# A helical minibinder against a DUF4099 domain

A leucine in a short loop, flanked by hydrophobic strands, marked the binding site on the DUF4099 domain-containing protein from Dysgonomonas. Its partner was a 67-residue minibinder that approached it with two helices. The structures and outcomes described here were all predicted by computation, and none was tested by experiment.

Target sequence: MNNNNNKPSLYKETDVKWDELAAINIFKDELEKSGNLEKLLNGKKTDVINIHLMLLGVDVDLYATLQIIQQGETPIVEIVGITPDYNSSN

Starting binder sequence: SERERERRALSRLLIMFQKLEKRTDAVVKRLDAEGKRADPAESAFFSFMLREFRSAIRAIKSKLRAL

Folding the sequences together gives this model.
């Protein structure tokens, strides 16, 4: 099976702490299905995705993009391009 | 207007992230005070989340200034 359409990606899947993202309802499978995993691993911004944060008694719904940034020697997934979900309850 | 609606929505979102940041900071401080007894995976997670919330706050404030 050939999953690679182009050159090797800039980042590896193992550079991402998927357990931390899963805890805030961001899942590898969903990113892969939408083509956003390839964008992420190539250092690009993903498409705008809906993010549901439920943490420490705070429940917030928003739209954002993800991007890996290099912080020293460590790649870190950053949530960027935040916009509100106008269709959510206030 | 669409601009006013966006400003109100961003302001509400800012308040929610500021609440998250404050509560997460308190958790990180408590875990730091526990020292070696703190679960390292828990400390790493909340430190990661604290960074993300602070970044989000900066981004939302920047968007509000641009409106």
């Amino acid at each position: 099976m050939n999953n690679n359409n182009n050159k090797p990606s800039l980042y590896k899947e193992t550079d991402v702490k998927w357990d931390e993202l899963a805890a805030i309802n961001i899942f590898k499978d969903e990113l892969e299905k939408s083509g956003n995993l390839e964008k992420l691993l190539n250092g690009k911004k993903t498409d705008v995705i809906n993010i549901h944060l439920m943490l420490l008694g705070v429940d917030v719904d928003l739209y954002a993009t993800l991007q890996i940034i290099q912080q020293g020697e460590t790649p870190i997934v950053e949530i960027v391009g935040i916009t509100p979900d106008y269709n959510s309850s206030n | 207007s669409e601009r006013e609606r966006e400003r109100r929505a961003l302001s509400r979102l800012l308040i929610m992230f500021q609440k998250l940041e404050k509560r997460t900071d308190a958790v990180v401080k408590r875990l730091d005070a526990e020292g070696k007894r703190a679960d390292p995976a828990e400390s790493a997670f909340f430190s990661f989340m604290l960074r993300e919330f602070r970044s989000a706050i900066r981004a939302i404030k920047s968007k509000l200034r641009a409106l």

That leucine, target L56, lay against binder R23 and V27 of helix 1 and F46 of helix 2. The site also took in a target helix carrying E20 to I24 and a strand running through I82. Each design was made from, and compared with, the best design so far.

## The hydrophobic strands and their margins

The edit F53M was flagged as lowering predicted affinity. On helix 2, binder F53 had rested against target L55, whereas the methionine variant could not be placed reliably on the target. A flexible side chain may have supported this patch less well, and the edit was dropped.

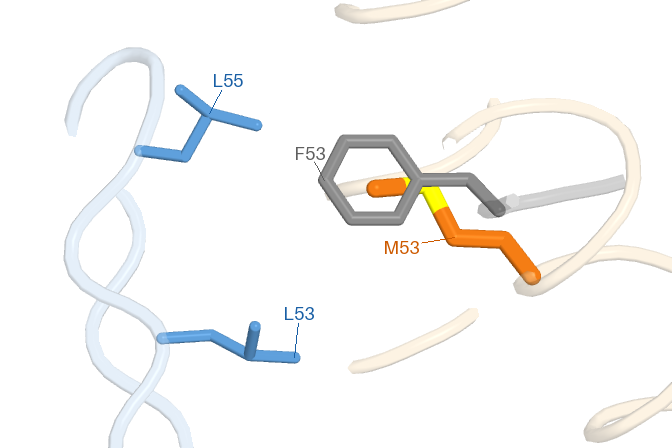
F53M beside target L53 and L55, with the old side chain in gray, the new one in orange and target residues in blue. Here and below, any dashes link polar atoms that lie close in one sampled model; the text goes by what most predictions agree on, which may be fewer bonds.

Swapping in R12K made for a stronger predicted binder. Binder R12, on helix 1, had touched target N90, while the lysine found no lasting partner. Elsewhere, binder F46 gained contact with target L55, but the local contacts did not explain the improvement. The edit was carried forward.

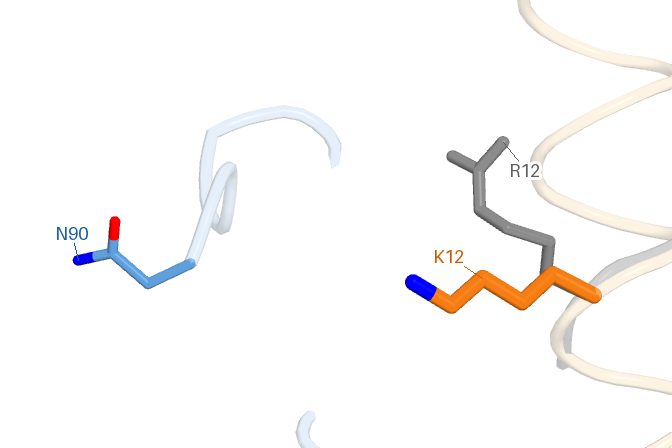
R12K and target N90.

Together, K12R, F53V and A56I left the binder stronger in the prediction. On helix 2, binder A56 had only grazed target I82, whereas isoleucine reached target L62, I79 and I82. The smaller V53 kept just a light touch on target L53 and L55, and the restored R12 had no steady partner. Filling hydrophobic space at position 56 plausibly outweighed the loss at 53, although no edit was isolated. This became the best design so far.

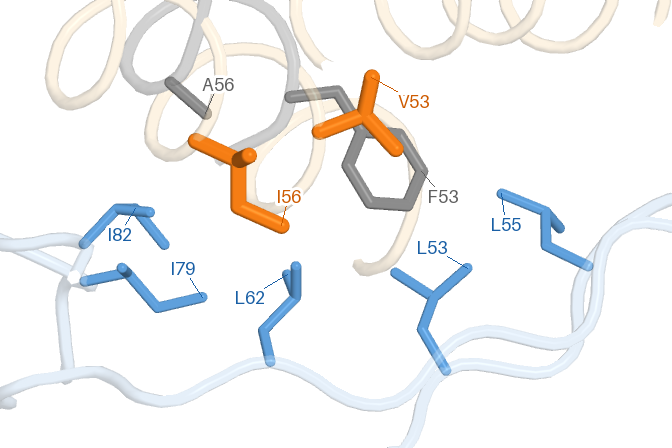
A56I and F53V among target L53, L55, L62, I79 and I82.

Upon A59L, the complex was predicted to form far less readily. Binder A59, on helix 2, had sat against target G81 and I82. Leucine added target I79 and V80, but among other shifts, binder L13, M16 and T24 lost contacts with target L62, V58 and L55, respectively. The extra bulk probably disturbed the seating of helix 1, and alanine stayed.

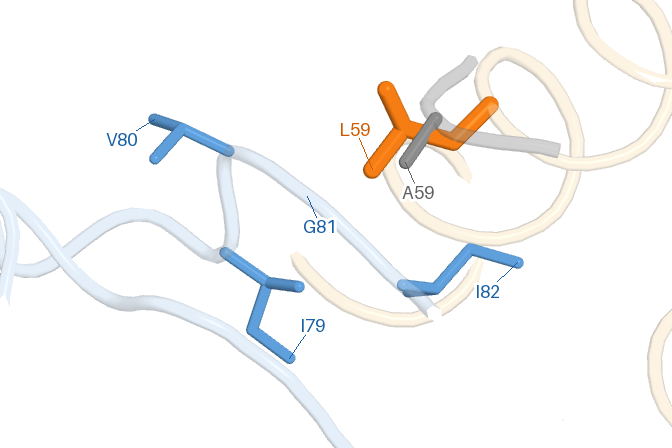
A59L beside target I79, V80, G81 and I82.

## Helix 1 and the target loops

The pair L10R and R23K seemed to leave modelled affinity far lower. Binder L10 had lain against target P84, and binder R23 had both touched target L56 and hydrogen-bonded to its backbone. The variant gave no trustworthy arrangement of the complex. Either a charge beside the proline or the loss of arginine's reach could have been responsible, and neither edit was kept.

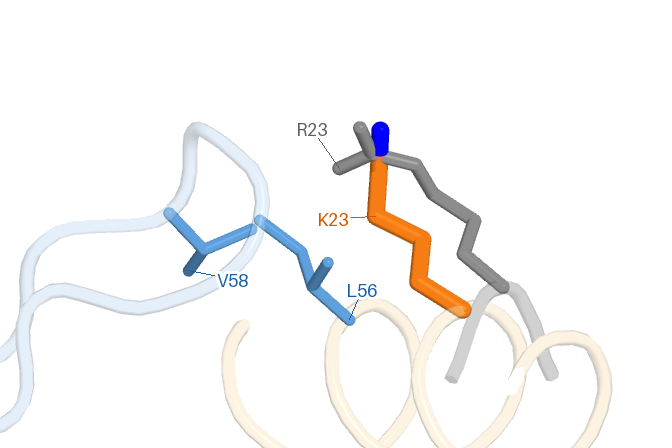
R23K near target L56 and V58.

With E6Q and F17S introduced, predicted affinity fell. Binder Q6 settled against target P84, which the glutamate had only brushed. However, binder F17 had covered target L62, while serine scarcely reached target V60, and the neighbouring binder M16 lost its hold on target V58 and V60. Removing an aromatic ring from a hydrophobic surface seemed the likelier cause. Both edits were dropped.

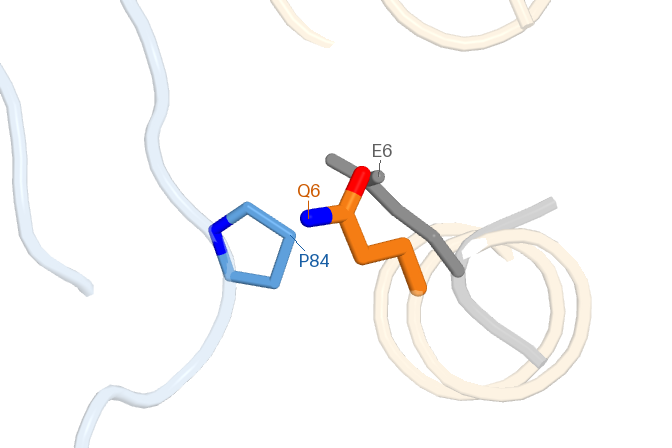
E6Q and target P84.

## The target helix and its glutamate

The edit F48K registered a large drop in predicted affinity. Binder F48, on helix 2, had leaned on target E20. Lysine might have been expected to pair with that glutamate, but no dependable binding geometry emerged. The position appeared to need a broad nonpolar face more than a complementary charge, and phenylalanine stayed.

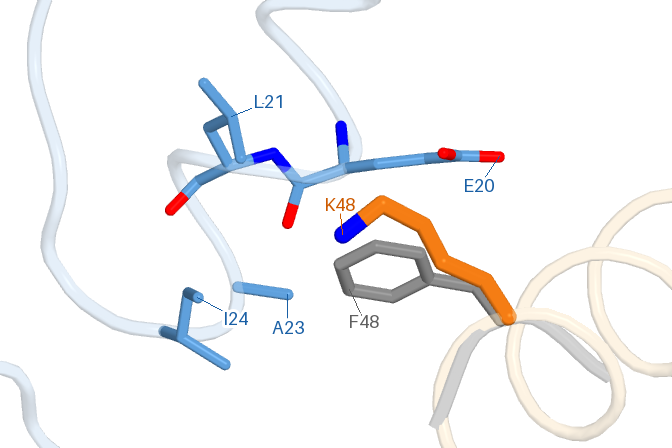
F48K laid onto the earlier design's pose, with target E20, L21, A23 and I24.

Swapping in V27L and R51L gave a far weaker predicted binder. Binder V27 had touched target L56, while binder R51, on helix 2, had formed a salt bridge with target E20 and rested on target I76. Neither leucine held a contact, and the binder sat differently on the target. The lost charge pair may have helped to orient it, though the two effects could not be separated. Both edits were discarded.

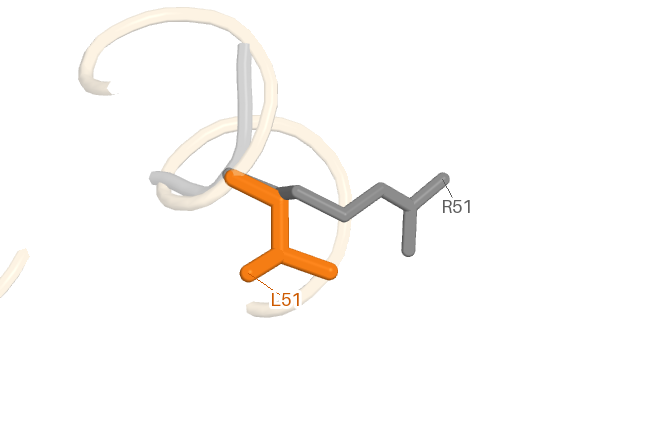
R51L with the old binder laid onto the new pose and no target residue close enough to be drawn.

## Around target I82 and P84

Combining E6T and I60P left the binder far weaker in the model. Binder E6 had skimmed target P84, and binder I60 had pressed against target I82; the variant could not be positioned with confidence. Proline lacks the backbone hydrogen that a helix uses for bonding, so distortion of helix 2 was the natural suspect. The best design so far was unchanged.

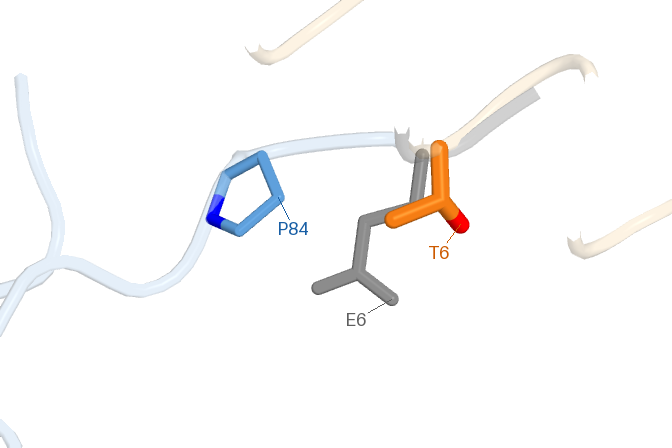
E6T laid onto the earlier design's pose, with target P84.

Upon E6T and K63Q, the complex was expected to form more readily. Binder T6, on helix 1, exchanged a faint contact with target P84 for a hydrogen bond to target Y86. On helix 2, binder Q63 bonded to the backbone of target I82, a residue the lysine had hardly touched. Neutral polar groups apparently suited this end of the site, though neither edit could take sole credit, and both were carried forward. The tolerance of E6T here also pointed to the proline as the trouble in the preceding design.

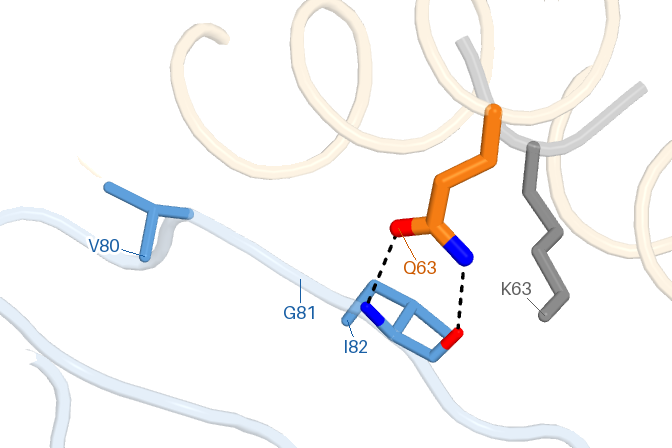
K63Q beside target V80, G81 and I82.

It appeared that L10Y with F45M left computed affinity lower. Binder Y10 kept the leucine's contact with target P84 and hydrogen-bonded to the backbone of target I82, but binder Q63 lost its own bond to that residue. On helix 2, binder M45 gave up the contact that phenylalanine had made with target A23. One hydrogen bond may simply have displaced another while packing was lost, and neither edit was retained.

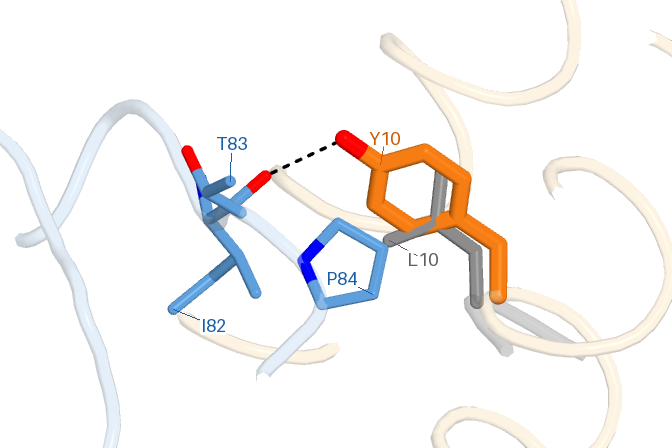
L10Y beside target I82, T83 and P84.

## The central patch and its periphery

With E52V introduced, predicted affinity rose. Binder E52, on helix 2, had lightly touched target I24, V77 and I79, and valine made similarly faint contact with target I24, L53 and I79. The contacts alone did not explain the gain, which may have come from no longer holding a charge among hydrophobic residues. This became the best design so far.

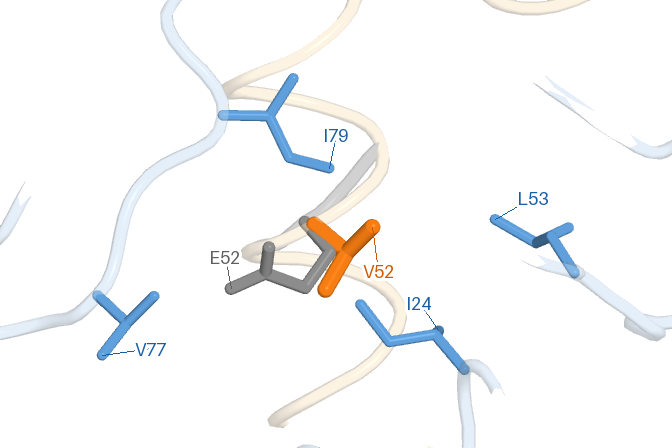
E52V among target I24, L53, V77 and I79.

The set L20H, F46V and V52E was marked by a steep fall in predicted affinity. On helix 1, binder L20 had spanned target L55, L56 and V58, but histidine missed L56. Binder V46 lost the phenylalanine's contacts with target L55 and L56, and binder R23 also let go of L56. Position 52 regained its charge while remaining in faint contact. Uncovering the loop leucine probably compounded the cost of that reversal, and all three edits were rejected.

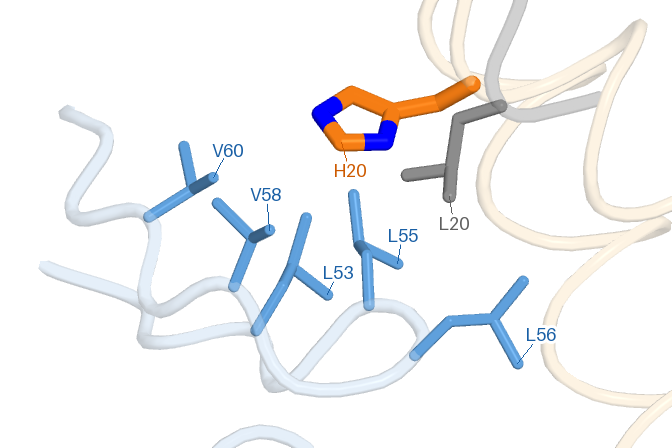
L20H among target L53, L55, L56, V58 and V60.

Swapping in R7I left a binder predicted to be about equally good. Neither side chain at this helix 1 position engaged the target steadily, which fitted the indifference, and a new contact between binder A59 and target G81 brought no evident benefit. Arginine stayed.

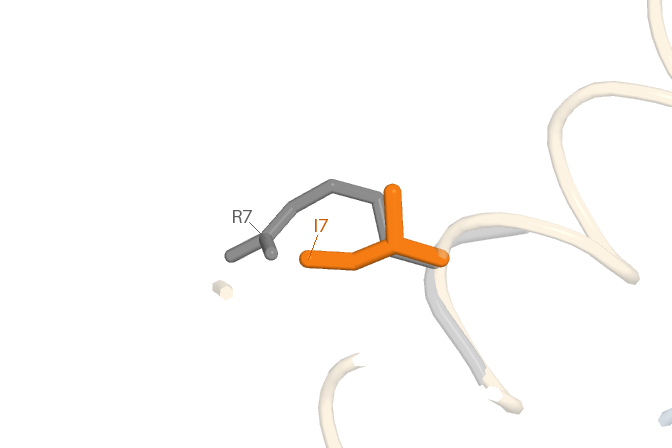
R7I, with no target residue close enough to be drawn.

The edits L20M, F48I and R58Y left the binder far weaker by prediction. Binder M20 kept target L55 and V58 but lost L56. Binder F48 had by now covered target E20, L21, A23 and I24, of which isoleucine reached only E20. Farther along helix 2, binder Y58 offered nothing in place of the arginine's salt bridge with target E78. Any of these losses could have mattered, and none of the edits was kept.

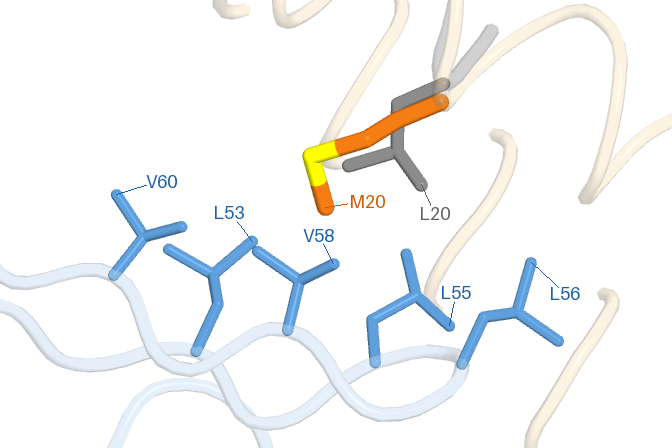
L20M among target L53, L55, L56, V58 and V60.

Upon I15G and R23K, the modelled complex formed about as readily. Binder position 15, on helix 1, had no steady partner before or after. Binder K23 lost the arginine's backbone hydrogen bond and only grazed target L56, and binder L20 slipped off that leucine too. Those contacts thus seemed dispensable here, which made L10R the likelier culprit in its earlier pairing with R23K. Neither edit was adopted.

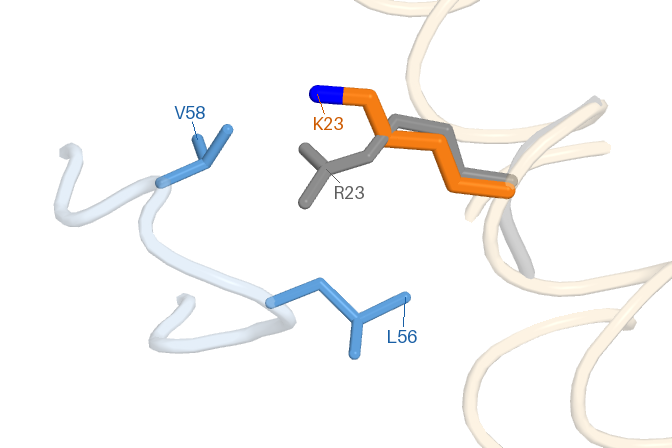
R23K beside target L56 and V58.

## The whole interface

The best design overall was the one produced by E52V. It differed from the start by E6T, E52V, F53V, A56I and K63Q, and was predicted to bind far better, with a confidently modelled interface.

Final binder sequence: SERERTRRALSRLLIMFQKLEKRTDAVVKRLDAEGKRADPAESAFFSFMLRVVRSIIRAIKSQLRAL

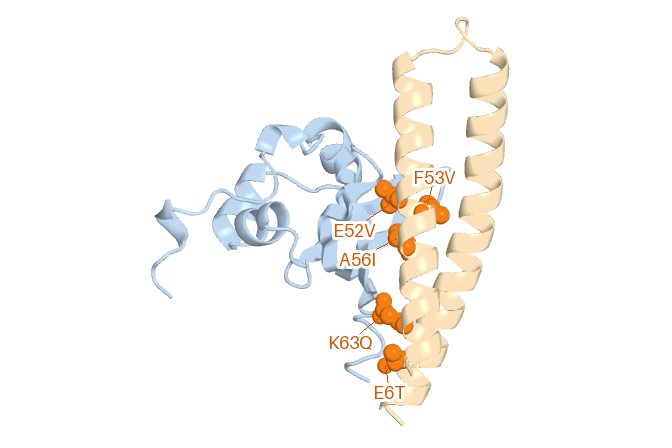
The final complex, with the target in pale blue, the binder in pale orange and side chains that differ from the start as orange spheres.

The predictions favored a broad hydrophobic face with side chains sized to the space available. Binder L20, V27 and F46 enclosed target L56, binder F17 covered target L62, and binder L10 met target P84. On helix 2, the aromatic F45 and F48 joined M49 against the target helix, while I56 and I60 lay against target I82. Valine was preferred to glutamate at binder position 52, and alanine to leucine at 59.

Around that face, the favored design paired binder R51 and R58 with target E20 and E78, and bonded binder S55 and Q63 to the backbone of target I79 and I82. Binder positions 7, 15 and 23 tolerated the changes tried. Single edits argued against lysine at 48, methionine at 53 and bulk at 59. Combined edits suggested, less firmly, avoiding charge at 10, polar residues at 17 and 20, smaller replacements for the phenylalanines at 45, 46 and 48, loss of either salt bridge, and proline within helix 2.